# Fitting a helical minibinder to an ArsR-type protein

How do you cover a broad patch of leucine, isoleucine and phenylalanine while accommodating the charged side chains around it? That is the problem posed by this site on an HTH arsR-type domain-containing protein from Dellaglioa algida. All structures and binding effects here are computed, not measured.

Target: MEAEELEPRQSEALQEFISNLDILNALADEKRQRLIILLGSRYQRELTVSELVDRMSLSQPAVSHHLKVLKDVGLIDFKQTGLKRFYFLTPDKTLNRLEHLIKMIREGEKLKED

Starting binder, 73 residues in three helices: QASLKSIMKELAKKAGKKAVEEFLKEILEKIEQFISEWKSNKSGDFEEFLKALAELASEIIKIIAKLAKALKQ

Edits always refer to the binder. Each trial is built on and compared with the current lead, initially the starting design.

## Helix 2 and its flanks

Once K18→R + E21→P + F23→L + E32→R is introduced, predicted binding weakens sharply, and no reliable complex emerges. Binder E21 and E32 previously paired with target K112 and R106, while F23 lay against target L14 and F17. Proline can disrupt a helix and R32 could repel target R106, but this trial cannot single out a cause.

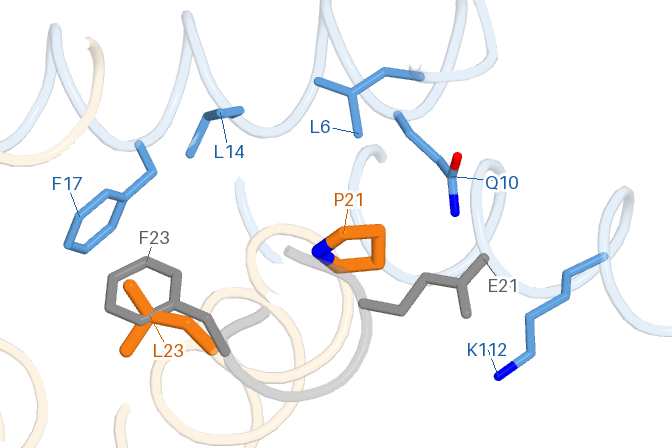
E21→P and F23→L overlaid on the earlier pose near target Q10, L14, F17 and K112, with old side chains gray, new ones orange and target residues blue. Dashes in these pictures mark polar contacts in a single prediction; the text goes by what most predictions agree on, which may be fewer bonds.

L4→I + K17→L + I27→E + F46→L is worth a look, because it severely impairs predicted binding. The binder's placement becomes uncertain. Leucine cannot keep K17's salt bridge to target E7, and glutamate puts a charge where I27 met target F17. Burying that charge is a plausible, unproven culprit.

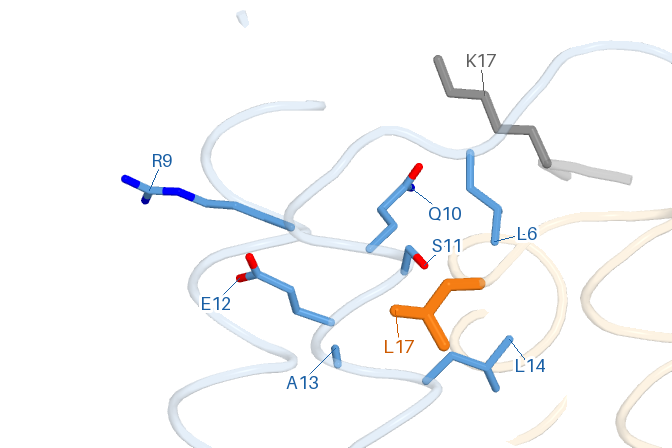
K17→L overlaid on the earlier pose near target L6, Q10 and L14.

For predicted binding, K17→Y + L28→N + I31→K + L50→I is very harmful, leaving no credible docking arrangement. Binder L28 and I31 had together covered target L101, I102 and I105. Polar replacements probably suit that greasy surface poorly, though the other edits may contribute.

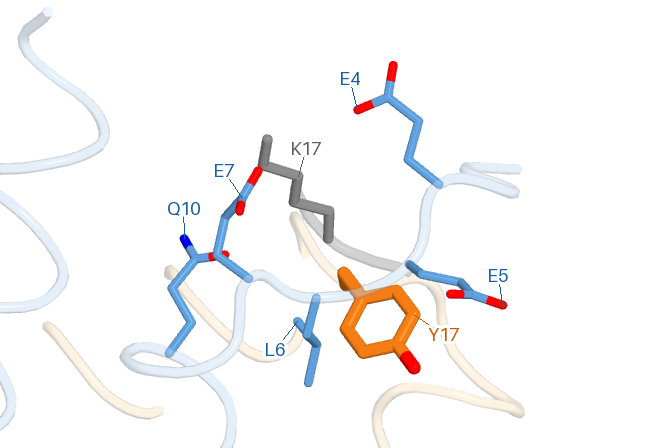
K17→Y overlaid on the earlier pose near target E4, L6 and E7.

With K9→E + L28→R + I35→L + W38→Y, the modelled interaction stays about the same. Binder R28 retains leucine's contacts with target I102, I105 and R106 and adds a salt bridge to target E109. Nearby R106 shares its positive charge, possibly offsetting some benefit. Binder E9 still touches target I18, Y38 stays on target L95, and L35 trades target L98 for L95.

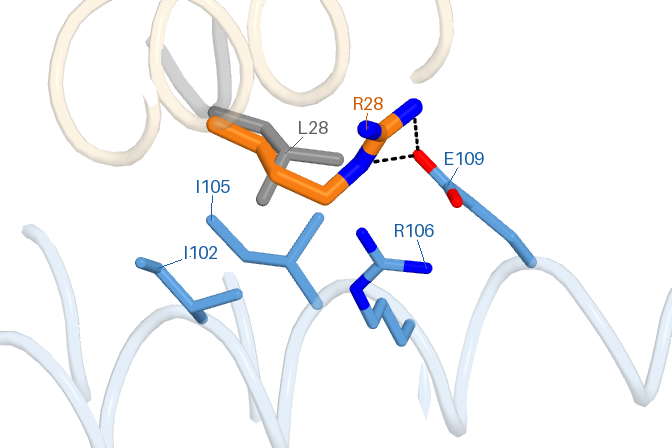
L28→R beside target I102, I105, R106 and E109.

K17→N hardly moves predicted binding. The salt bridge to target E7 gives way to hydrogen bonds with the backbone of target E5 and E7, while binder E21 loses its hydrogen bond to target Q10. This edge apparently accepts more than one polar arrangement. The starting design remains the current lead.

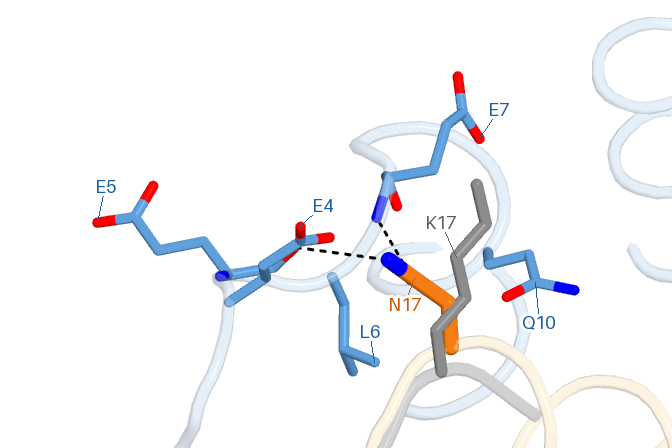
K17→N beside target E4, E5, L6 and E7.

## Helix 3 and the adjoining face of helix 2

For predicted binding, A54→L is beneficial. Alanine made no consistent target contact, whereas leucine reaches target L27 and Q33. Elsewhere, binder F34 picks up target L95. The longer nonpolar side chain probably fills unused space, and this variant becomes the current lead.

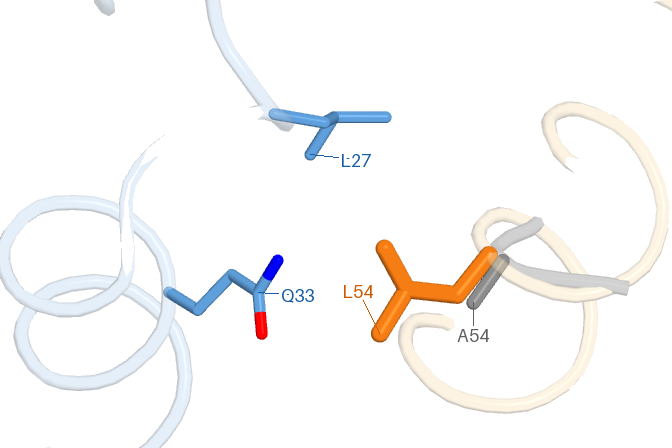
A54→L beside target L27 and Q33.

Once V20→L + E21→K + F23→R + F34→Y goes in, the computed interaction deteriorates badly, with no dependable pose. Binder V20 had rested on target L6 and L14, F23 on target F17, and F34 on target L95 and L98. Arginine seems a poor substitute on that aromatic contact, and K21 might repel target K112, but neither effect is isolated.

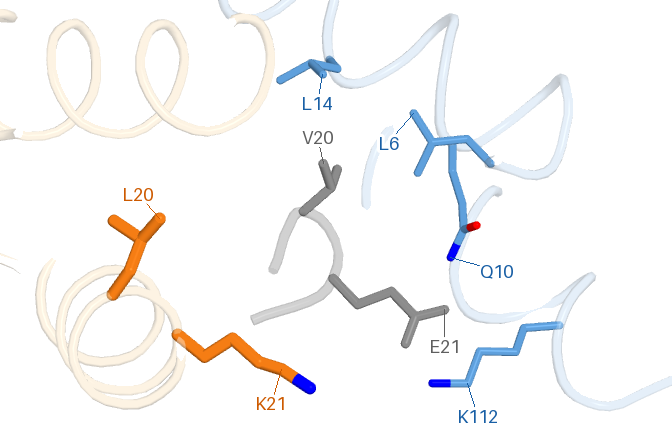
E21→K and V20→L overlaid on the earlier pose near target L6, Q10, L14 and K112.

I27→V + F46→M + F49→R + L53→V deserves a look, because it leaves predicted binding roughly level. Binder V27 still reaches target F17, and M46 shifts from target L89 and P91 toward I36 and I37. Binder R49 gives up target P91 and T94, while V53 only grazes target L27. The contacts don't explain why these losses cost so little.

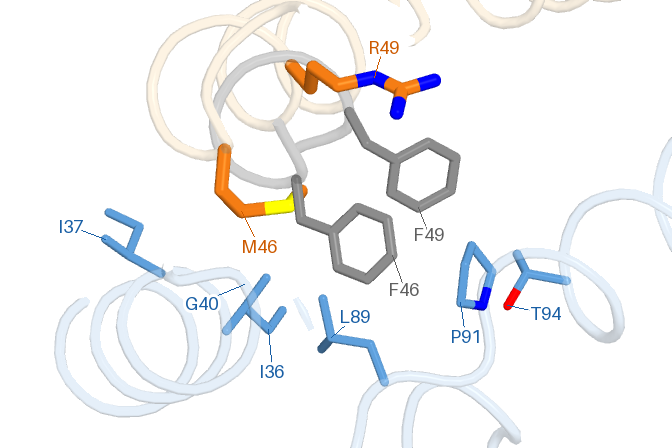
F46→M and F49→R near target I36, I37, G40, L89, P91 and T94.

For modelled binding, L28→M is inconsequential. Methionine covers target I102, I105 and R106 just as leucine does, consistent with one flexible nonpolar chain standing in for another.

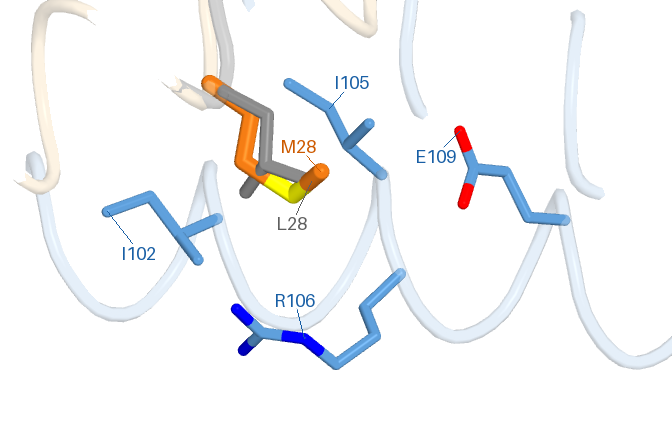
L28→M beside target I102, I105, R106 and E109.

## Around target F17, I18 and L24

Once K9→I + A12→W + K13→H + F46→A is introduced, the predicted interaction persists essentially unaltered. Binder W12 spreads over target L6, S11, L14, Q15 and I18, where alanine hardly made contact. Binder I9 stays on target I18, and H13 remains unengaged. Meanwhile, A46 keeps target G40 but loses L89 and P91, so a gain and a loss may be cancelling.

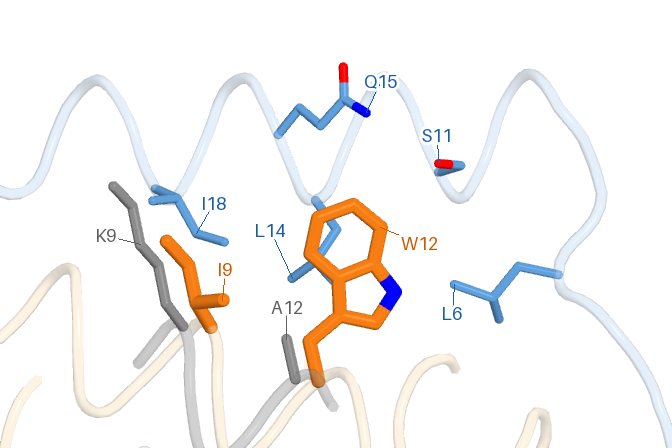
A12→W and K9→I near target L6, S11, L14, Q15 and I18.

F23→L + I27→H + L54→Y + A57→L greatly impairs predicted binding, leaving the complex poorly defined. The first two edits alter the binder's cover over target F17. The others add bulk where binder L54 met target L27 and Q33 and A57 met target L24. Crowding is possible, as is a poor fit for polar histidine.

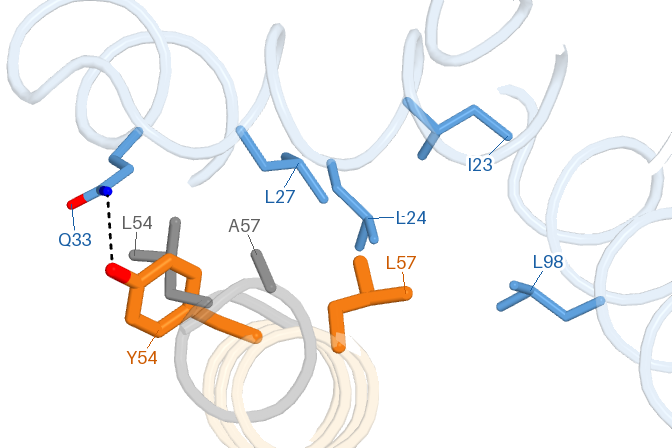
L54→Y and A57→L overlaid on the earlier pose near target L24, L27 and Q33.

For computed binding, K5→N + F23→W + K25→F + L53→W is very damaging, and no convincing pose is found. Binder K5 had stretched along target I18, S19, L21 and D22. Tryptophans where F23 met target F17 and L53 met target L27 and T94 may be too large, although the edits cannot be separated.

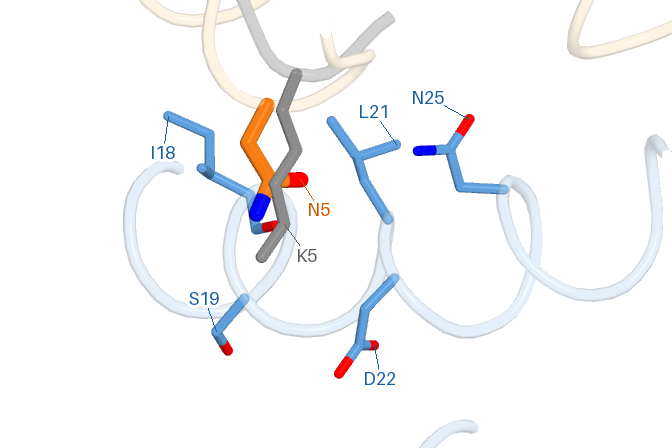
K5→N overlaid on the earlier pose near target I18, S19, L21 and D22.

Once M8→N is made, predicted binding drops steeply. Methionine spanned target F17, I18 and L21, but asparagine reaches only I18. Binder L4 also loses target L24, and K5 loses target I18 and S19. This lone edit suggests that a long hydrophobic side chain here seats helix 1.

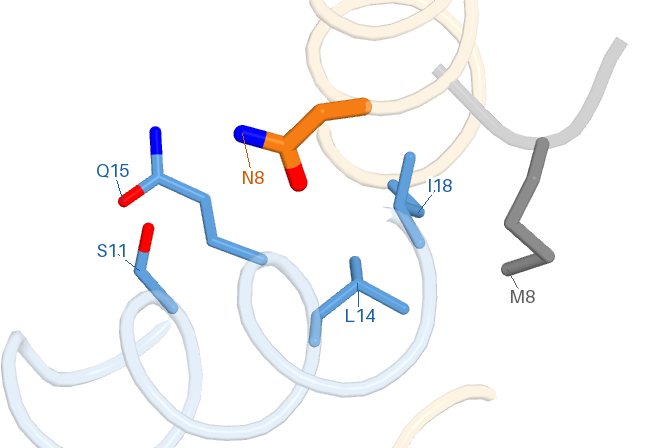
M8→N, with the old binder overlaid on the new pose, near target L14, Q15 and I18.

K5→R merits a look, because it barely moves predicted binding. Arginine keeps target I18 but lets go of S19, L21 and D22, so those lysine contacts appear dispensable.

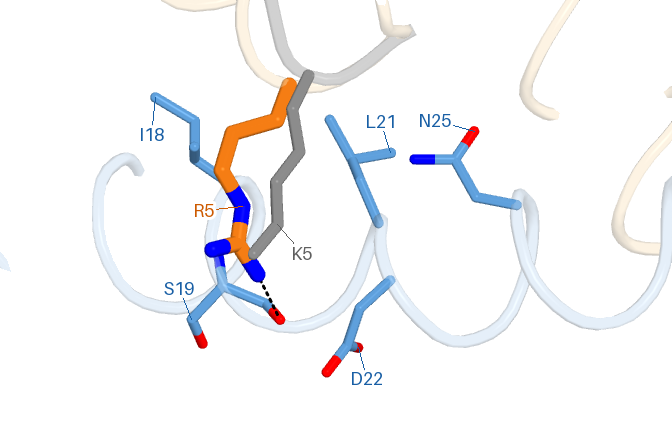
K5→R near target I18, S19, L21 and D22.

For predicted binding, S3→D makes little difference. Serine had no regular target partner and aspartate merely brushes target N25, as suits a peripheral loop position. The A54→L design remains the current lead.

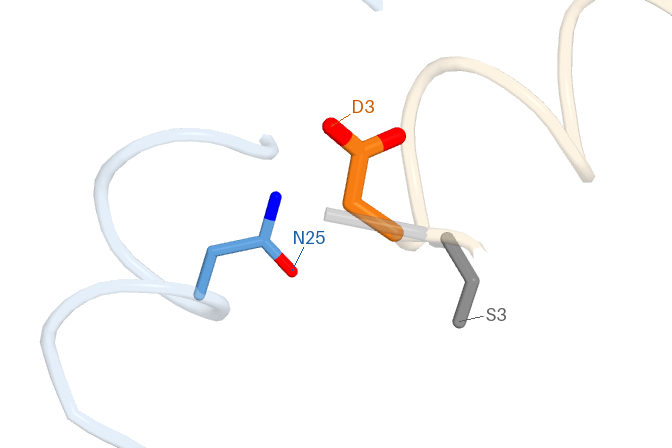
S3→D near target N25.

## Target I102 to E109 and the wider interface

Once L4→Y + I27→V + L28→R + F46→L is introduced, the predicted interaction strengthens, giving a new current lead. Binder Y4 keeps target L24, leaves L21, and gains packing and a backbone hydrogen bond with target N25. Binder R28 again bridges to target E109, V27 holds target F17, and L46 preserves contact with target G40, L89 and P91. Both V27 and R28 appeared in neutral combinations, making Y4 a tempting explanation, but no trial isolates it.

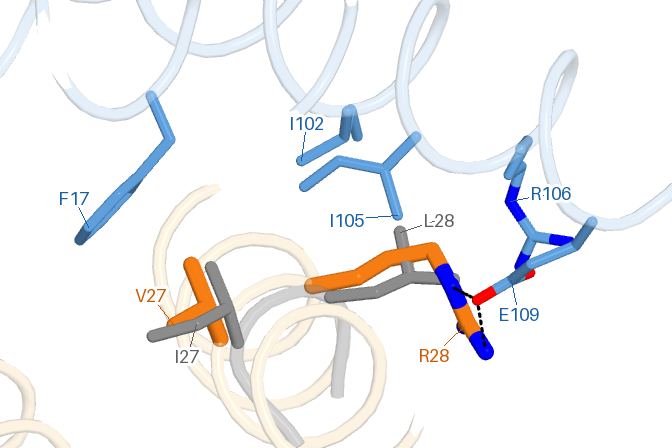
L28→R and I27→V near target F17, I102, I105, R106 and E109.

R28→W + W38→I + E47→Q + L50→R impairs predicted binding, so it is not kept. Binder W28 maintains packing on target I102, I105 and R106 but forfeits the E109 salt bridge, and Q47 loses the pairing with target R42. Binder R50 moves from target I36 and L89 to I37 and G40, while I38 stays on target L95. The lost charge pairs and displaced packing could both contribute.

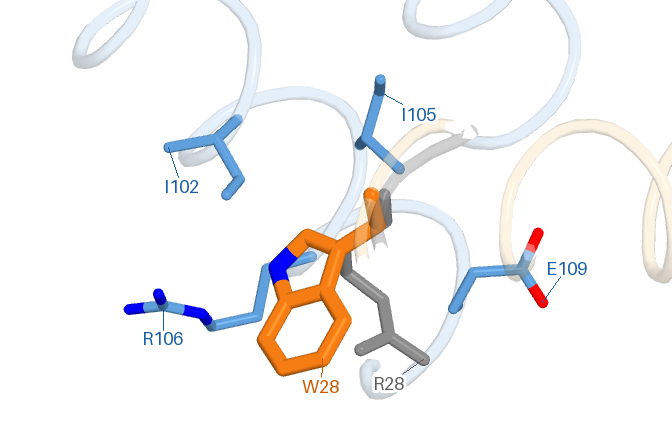
R28→W beside target I102, I105, R106 and E109.

## What this target wants

The best design overall carries L4→Y + I27→V + L28→R + F46→L + A54→L and has a confidently predicted interface.

Final binder: QASYKSIMKELAKKAGKKAVEEFLKEVREKIEQFISEWKSNKSGDLEEFLKALLELASEIIKIIAKLAKALKQ

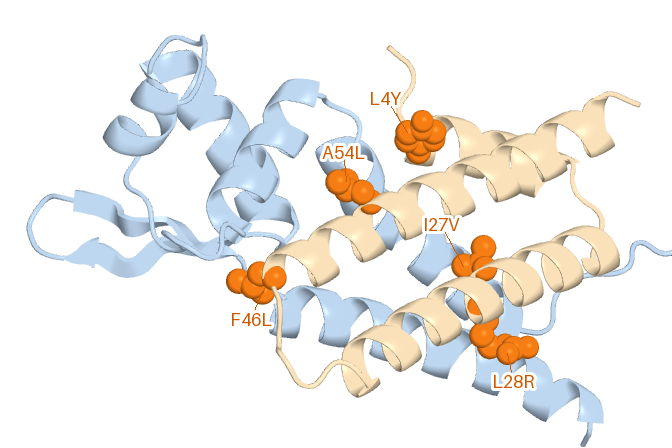
The final complex, with the target pale blue, the binder pale orange and side chains that differ from the start as orange spheres.

The predictions favor a continuous hydrophobic face. The clearest evidence is for binder M8 against target F17, I18 and L21, and for leucine rather than alanine at binder 54, beside target L27 and Q33. Combined edits also support keeping F23 and a small aliphatic residue at 27 over target F17, I31 against target I102, and L50 near target I36 and L89.

At the rim, the favored design pairs binder E21, E32, K39 and E47 with target K112, R106, E99 and R42, respectively, and places Y4 by target N25. Binder 28 accepts leucine, methionine or arginine, all of which can pack on target I102 and I105. Positions 3, 5, 17 and 46 show some latitude.

The predictions argue directly against a short polar residue at binder 8. More tentatively, since the evidence comes from grouped edits, they disfavor charge or polarity over target F17, proline within helix 2, reversed rim charges, and bulky additions at binder 53, 54 and 57.